# Exploring a minibinder interface, mutant by mutant

The target is a DUF1499 domain-containing protein from a Gemmatimonadota bacterium.

Target sequence: MTIRTALGLLAAVGAWGGVWFVAQSAPVPDGLGVVDGELAPCPGTPNCVRTEDGGHLVLRDNTEATWGRLVELVSSMPRTRIARETDRYIRAEARTAVFRFIDDLELLWLQDSGQVQVRSASRLGAGDLGVNARRLEQLRSLAREAGLTLPPD

Starting binder sequence: QYPFEFDPEEMAALSEKFEAFVAAVVAGRDIKKAFDELIDLVRKYAPPGESLEDALESFGEQWVEENPDLDEDVREDIKYGPLRFLYIFQ

The two are predicted to dock like this:
């Protein structure tokens, strides 16, 4: 089987039905979500990034409508779906195109300040060659271009 | 784009192992064996002192250049996805 044939088969079955897809269906890691008003810290591995004070997204208008538009923007990112949502928090799952690895993208609306903390992390392994950092930067750019957030200082 | 290029004979041999690895992933069996065979060859052809991560990245970049009719998100995952297997199988 050539790689073009193998890629064609993945596209035809949507990759969700393959045996390797089952192996990549790792459970949601423990410790995701909101603890003491923040997203979990990264565990020190390069395959996790989290915004820190001074680096959070800043909503142009601190309203439920703007937050809702930001959530819609996240769900429009490639192969990304919202897996959990509350009034001030989402967790989205982003799958890669060929190997279908899941990265978790979390947003926490810090409503008092109009800021949004963001965390992007892989479920498996320790390294990602900057994929999660690029996803965070893509989100920043898209949110700014859509007029939902203020530009950085 | 990438720190170095493999010569055509090296690239042909690496591509054969990579295609076998992708086929193993699709089949859902012998994945680690096929991956280890790819990695052994990457180590063999990488310049002295080159990290395995950088050598895999250089291979991926060169492979996608030689296979231009792929969607951009497929090309991206081909370049970076094999490196996740490296960390998983450690």
């Amino acid at each position: 089987m050539t790689i073009r044939t193998a890629l064609g088969l993945l596209a035809a079955v949507g990759a969700w039905g393959g045996v390797w897809f089952v192996a990549q269906s790792a459970p949601v890691p423990d410790g995701l979500g909101v603890v003491d008003g923040e997203l979990a810290p990264c565990p020190g591995t390069p395959n996790c990034v989290r915004t820190e004070d001074g680096g959070h997204l800043v909503l142009r208008d601190n309203t439920e409508a703007t937050w809702g538009r930001l959530v819609e923007l996240v769900s429009s990112m490639p192969r990304t779906r919202i897996a959990r949502e509350t009034d001030r928090y989402i967790r989205a799952e982003a799958r890669t195109a060929v190997f279908r690895f899941i990265d978790d993208l979390e947003l926490l609306w810090l409503q008092d300040s109009g800021q949004v903390q963001v965390r992007s992390a892989s479920r498996l392994g320790a390294g990602d060659l900057g994929v999660n950092a690029r996803r965070l930067e893509q989100l920043r750019s898209l949110a700014r271009e859509a007029g939902l957030t203020l530009p950085p200082d | 784009q990438y720190p170095f290029e493999f010569d055509p004979e090296e690239m042909a041999a690496l591509s054969e192992k990579f295609e076998a690895f992708v086929a193993a992933v699709v089949a859902g069996r012998d994945i680690k064996k096929a991956f280890d065979e790819l990695i052994d060859l990457v180590r063999k052809y990488a310049p002295p002192g080159e990290s395995l991560e950088d050598a895999l990245e250089s291979f991926g970049e060169q492979w996608v250049e030689e296979n231009p009719d792929l969607d951009e998100d497929v090309r991206e995952d081909i370049k970076y996805g094999p490196l996740r297997f490296l960390y998983i199988f450690q």

All structures and effects on binding described here are computed, and none has been tested experimentally.

## 1. What does Glu19Arg + Asn67Arg + Asp77Gln + Ile88Lys do?

This mutant is predicted to bind far worse than the starting design, which remains our reference. It cannot be placed reliably on the target, so only the old contacts offer clues. In the binder's fourth helix, Asp77 hydrogen-bonds to target Thr96 and the backbone of Ala97, Val98 and Phe99, while binder Ile88 lies against target Phe101 and Leu124. A longer glutamine and a charged lysine may suit these sites poorly, though any of the four substitutions could contribute.

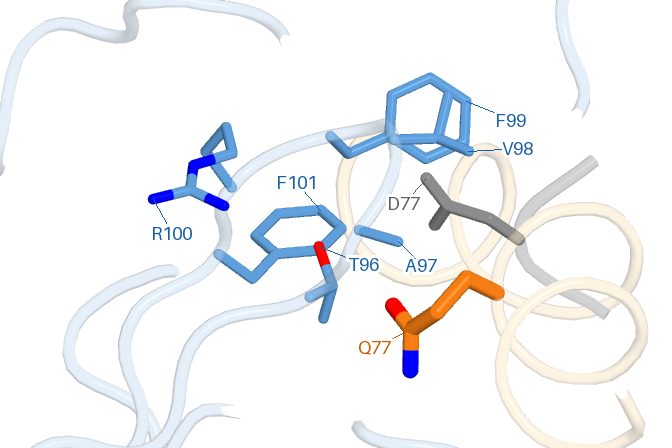
Asp77Gln beside target Thr96 through Phe101, with the old side chain in gray, the new one in orange and target residues in blue. The close-ups each come from a single predicted structure, whose polar contacts are dashed; the description keeps to bonds found in a majority of the models.

## 2. How does Ala23Val + Ala27Glu + Gly81Ser + Leu83Gln fare?

Predicted affinity is higher, and this mutant becomes the reference. In helix 4, Ser81 rests against target Phe99 and Phe101, which glycine hardly reached. Gln83 trades leucine's contact with target Leu129 for a hydrogen bond to the backbone of target Gly127. In helix 1, Val23 only grazes the target and Glu27 makes no lasting contact. The helix 4 pair seems the likelier cause, but the whole binder also shifts, leaving the credit uncertain.

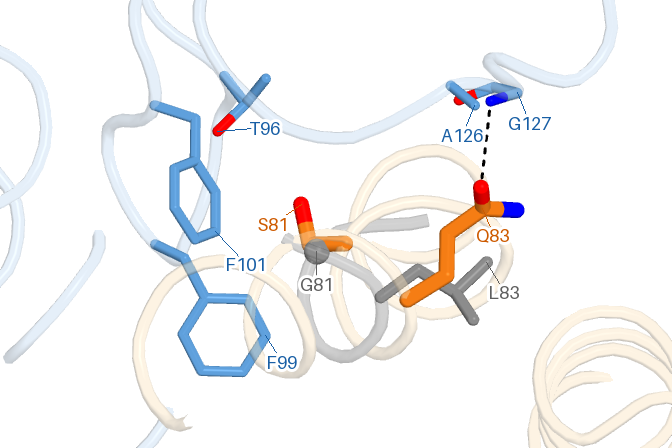
Leu83Gln and Gly81Ser near target Phe99, Phe101 and Gly127, with the old binder overlaid on the new pose.

## 3. What happens with Asp73Met + Gln83Phe?

The modelled interaction gets much weaker, and no dependable binding arrangement emerges. Both helix 4 positions had polar partners: Asp73 formed a salt bridge with target Arg79, and Gln83 bonded to the target backbone at Gly127. The hydrophobic replacements can do neither job, which plausibly explains the drop.

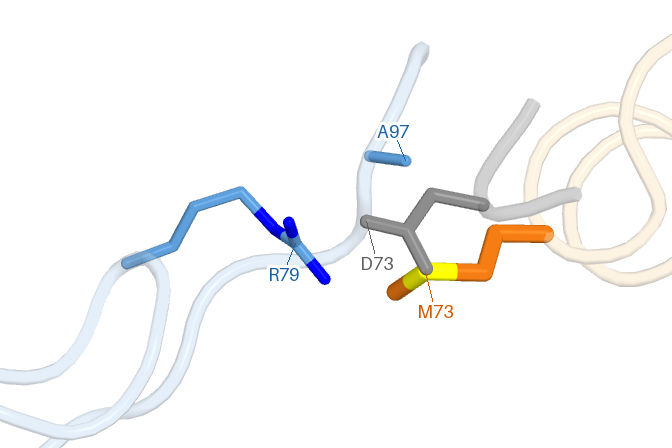
Asp73Met with target Arg79 and Ala97.

## 4. Where does Val26Ile + Tyr87Met land?

It scores below the reference. In helix 1, Val26 touched target Met1, Ala6, Leu10 and Trp16, but the larger isoleucine keeps only Ala6 and Leu10. In helix 4, Met87 meets target Leu124 where tyrosine met Gly125. Binder Val25 also loses target Leu10, so the extra bulk next door may unsettle helix 1.

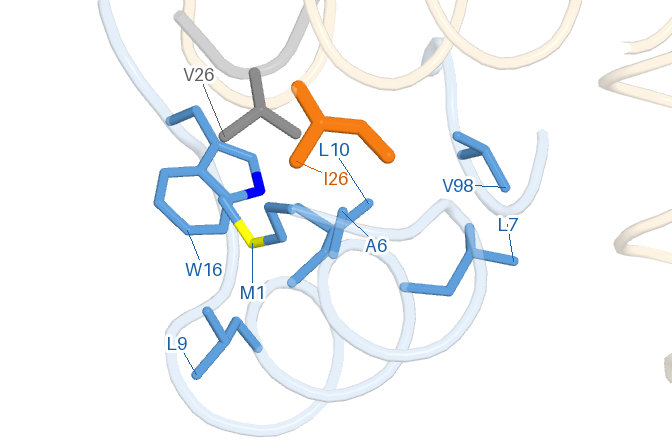
Val26Ile among target Met1, Ala6, Leu10 and Trp16.

## 5. How does Glu76Tyr + Ser81Asp affect the design?

This helix 4 pair is predicted to diminish binding. Tyr76 still touches target Val131 and Arg134 but gives up glutamate's salt bridge to the arginine. Asp81 gains a hydrogen bond to target Thr96, while binder Asp77 loses its own bond to that residue. The apparent result is one hydrogen bond exchanged for another and a charge pair lost.

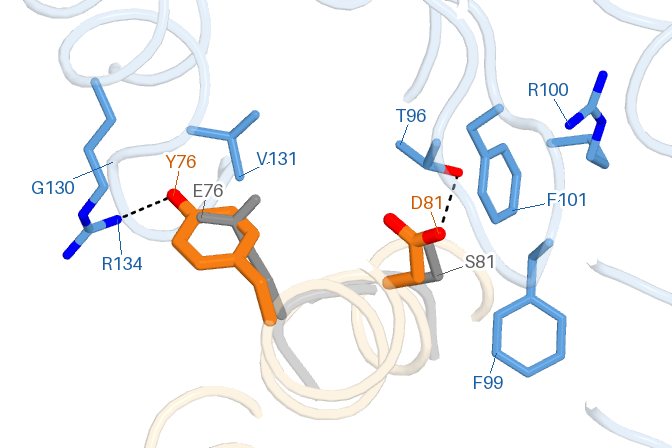
Ser81Asp and Glu76Tyr with target Thr96, Phe99, Phe101, Val131 and Arg134.

## 6. What comes of Ser81Met + Phe85Ile?

Predicted affinity is far lower, with no trustworthy model of the complex. In the reference, both helix 4 residues lie against target Phe99 and Phe101, and Phe85 also reaches target Val22. Methionine may crowd a space that fits serine, while isoleucine lacks the broad ring that can nestle among aromatic neighbours.

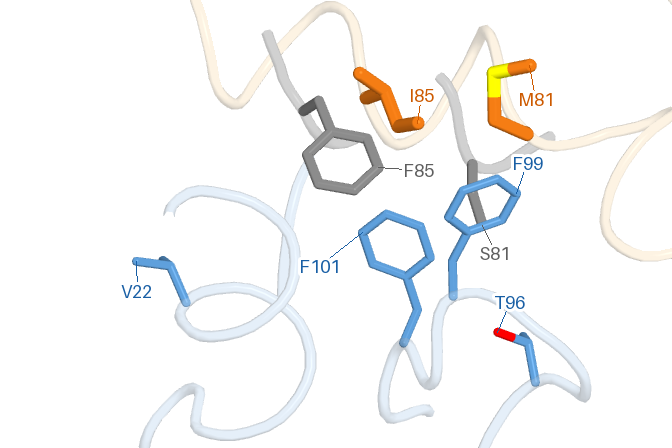
Phe85Ile and Ser81Met beside target Val22, Phe99 and Phe101.

## 7. How does Gln83Glu + Arg84Tyr compare?

It is predicted to bind worse. In helix 4, Tyr84 preserves arginine's contacts with target Phe101 and Leu124 and its hydrogen bond to target Ser122, but loses the salt bridge to target Asp103. Glu83 drops the bond to the target's Gly127 backbone, perhaps because a carboxylate cannot donate a hydrogen bond as an amide can. Either loss could matter.

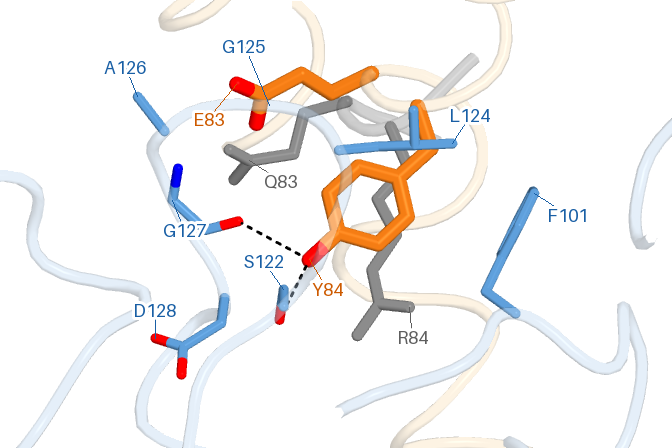
Arg84Tyr and Gln83Glu near target Phe101, Ser122, Leu124 and Gly127.

## 8. What is the effect of Val25Ile + Ile31Val + Asp77Asn + Ile78Val?

The mutant scores far below the reference, and its position on the target is unresolved. Previously, Val25 in helix 1 touched target Leu10 and Gly18, Ile78 in helix 4 touched target Leu7, and Ile31 in helix 2 had no stable partner. Asparagine keeps Asp77's size but removes a charge well suited to backbone NH groups. Together with the earlier glutamine mutant, this suggests that the target's Thr96 to Phe99 stretch prefers aspartate, though neither mutant isolates it.

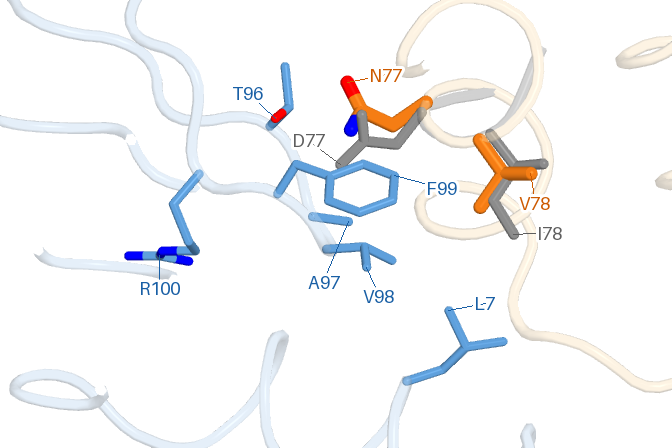
Asp77Asn and Ile78Val, overlaid on the earlier design's pose, with target Leu7 and Thr96 through Arg100.

## 9. What happens with Glu19Asp + Tyr80Gln?

The modelled interaction gets stronger, so both substitutions join the reference. In helix 1, Asp19 keeps glutamate's charge and its contact with target Ile3. In helix 4, Gln80 retains target Asp128 and Val131 and exchanges Gly127 for Leu129. Elsewhere, binder Phe21 and Pro82 gain contact with target Phe99. A slimmer residue at position 80 may let the binder settle more snugly.

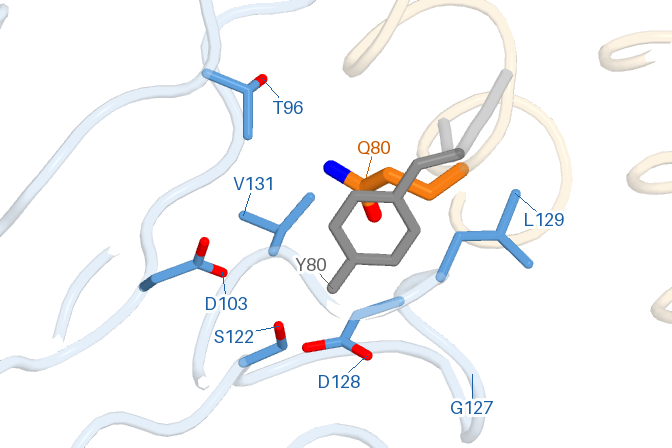
Tyr80Gln with target Gly127, Asp128, Leu129 and Val131.

## 10. How does Leu70Trp + Arg84Phe fare?

It is predicted to bind much worse. Phe84 maintains helix 4's contact with target Phe101 and Leu124 but forfeits both polar links, to target Asp103 and Ser122. Trp70, in the preceding loop, touches target Leu7 as well as Arg4, yet binder Asn67 loses its hydrogen bond to that arginine. Added hydrophobic contact seems a poor trade for these polar interactions.

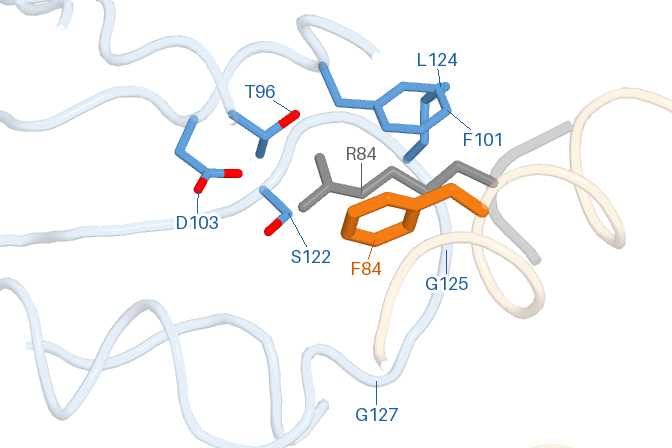
Arg84Phe among target Phe101, Asp103, Ser122 and Leu124.

## 11. What does Asp19Asn + Leu70Ala do?

The pair is predicted to diminish binding sharply. The loop residue Leu70 leaned against target Arg4, whereas alanine makes no persistent contact. Asn19 still touches target Ile3 but is uncharged, and further along helix 1, binder Phe21, Val25 and Val26 each lose a partner. The shortened loop side chain, the missing charge or both could be responsible.

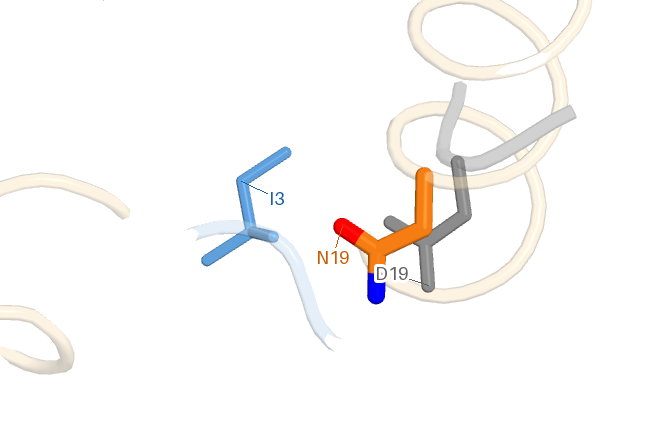
Asp19Asn next to target Ile3.

## 12. Where does Glu61Asp + Asp73Asn land?

It scores far below the reference. Glu61 in helix 3 only brushed target Leu129, and aspartate loses even that. The clearer change is in helix 4, where Asn73 gives up the salt bridge to target Arg79 and scarcely reaches target Ala97. Since asparagine is nearly aspartate's size, charge looks important here, in line with the earlier methionine mutant.

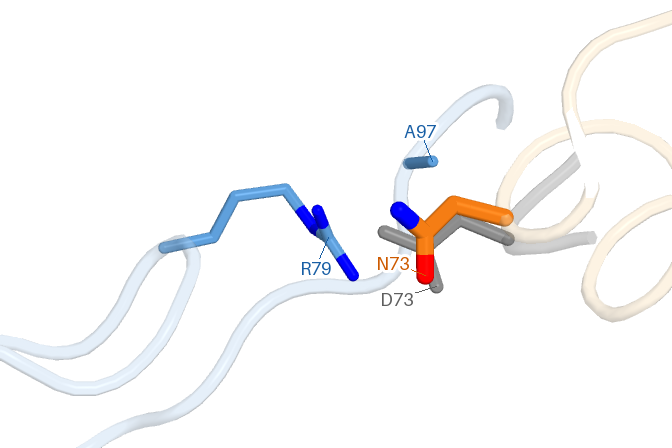
Asp73Asn beside target Arg79 and Ala97.

## 13. What comes of Asp69Ser + Pro82Leu?

Predicted affinity is much lower. In the binder's loop, Ser69 replaces a salt bridge to target Arg4 with a hydrogen bond. In helix 4, Pro82 sat against target Phe99, while leucine finds no regular partner despite being larger. Reduced charge attraction and altered helix geometry are both plausible costs.

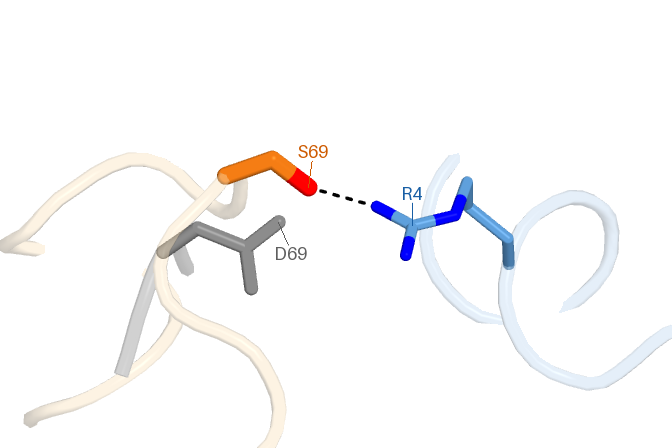
Asp69Ser with target Arg4.

## 14. How does Val26Phe + Asp73Val compare?

The modelled interaction gets far weaker, and the binder has no convincing placement. Valine at position 73 in helix 4 cannot form the salt bridge with target Arg79. In helix 1, phenylalanine may be too bulky for Val26's place among target Met1, Ala6, Leu10 and Trp16, which would fit the isoleucine result.

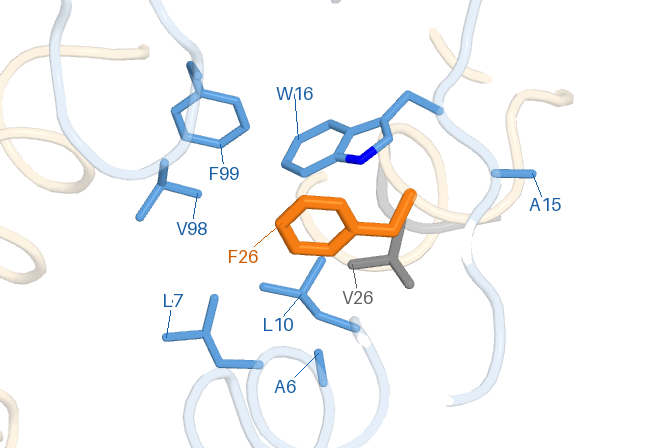
Val26Phe near target Ala6, Leu7, Leu10 and Trp16.

## 15. What is the effect of Glu53Phe + Arg84Ile?

This mutant is predicted to bind far worse. Glu53 in helix 3 just skimmed target Ala126, and phenylalanine makes no sustained contact. Ile84 in helix 4 still meets target Phe101 and Leu124 but cannot bond to Asp103 or Ser122. As with tyrosine and phenylalanine at position 84, nonpolar contact seems to cover only part of arginine's job.

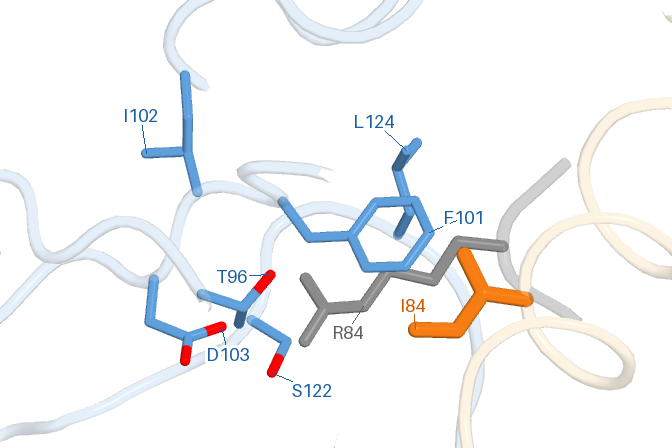
Arg84Ile with target Phe101, Asp103, Ser122 and Leu124.

## 16. What does Val26Ala + Glu57His do?

The pair is predicted to boost binding and is carried forward. Ala26 keeps target Ala6 and Leu10 while releasing Met1 and Trp16, and its helix 1 neighbours Val23 and Val25 pick up target Met1 and Phe99, respectively. In helix 3, His57 touches target Leu129 as glutamate did, and binder Glu53 gains a hydrogen bond to the target's Gly127 backbone. A small residue at position 26 may help the helix seat, although histidine could share the credit.

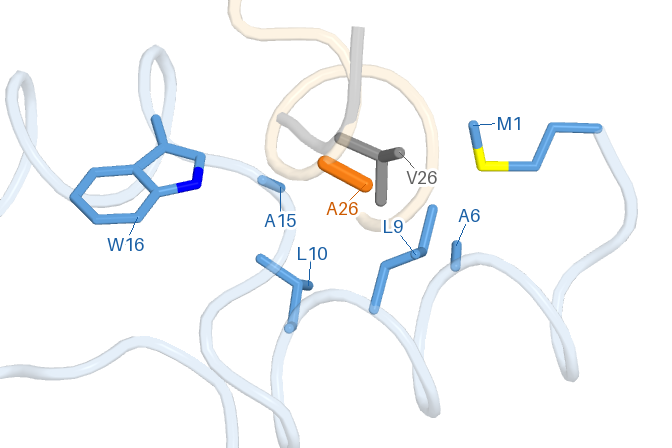
Val26Ala among target Met1, Ala6, Leu10 and Trp16.

## What does this target want from a binder?

The best design is mutant 16, which is predicted to bind far better than the start. It carries Glu19Asp + Ala23Val + Val26Ala + Ala27Glu + Glu57His + Tyr80Gln + Gly81Ser + Leu83Gln.

Final binder sequence: QYPFEFDPEEMAALSEKFDAFVVAVAEGRDIKKAFDELIDLVRKYAPPGESLEDALHSFGEQWVEENPDLDEDVREDIKQSPQRFLYIFQ

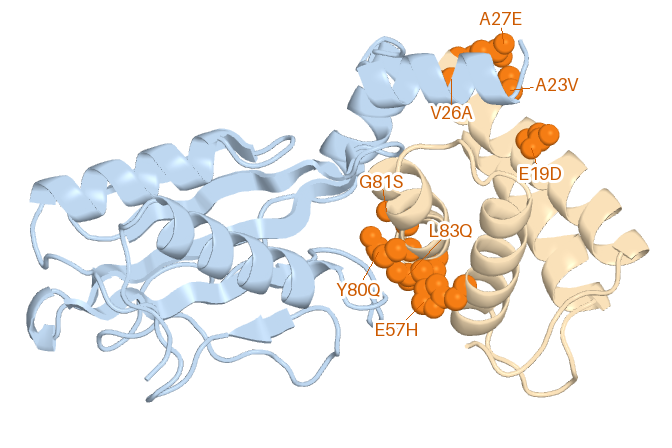
The final complex, with the target in pale blue, the binder in pale orange and side chains that differ from the start as orange spheres.

Substitutions always came in groups, so preferences at single positions are inferences. Along helix 4, which carries much of the interface, the predictions favor matched polar partners: Asp73 for target Arg79, Glu76 for target Arg134, Asp77 for target Thr96 and the nearby backbone, Gln83 for the target's Gly127 backbone, and Arg84 for target Asp103. They also favor glutamine over tyrosine at position 80. Around target Phe99 and Phe101, the preferred binder surface combines compact Ser81 and Pro82 with hydrophobic Phe85 and Ile88.

In helix 1, the predictions favor aspartate at position 19, a nonpolar face toward target Ile3, Leu7 and Leu10, and a small side chain at position 26. In the binder's loop, they favor surrounding target Arg4 with Asn67, acidic Asp69 and medium-sized Leu70.

They disfavor bulk at binder positions 26 and 81, neutral replacements for the acids at 69, 73, 76 and 77, and hydrophobic replacements for Gln83 or Arg84, even where nonpolar contacts survive.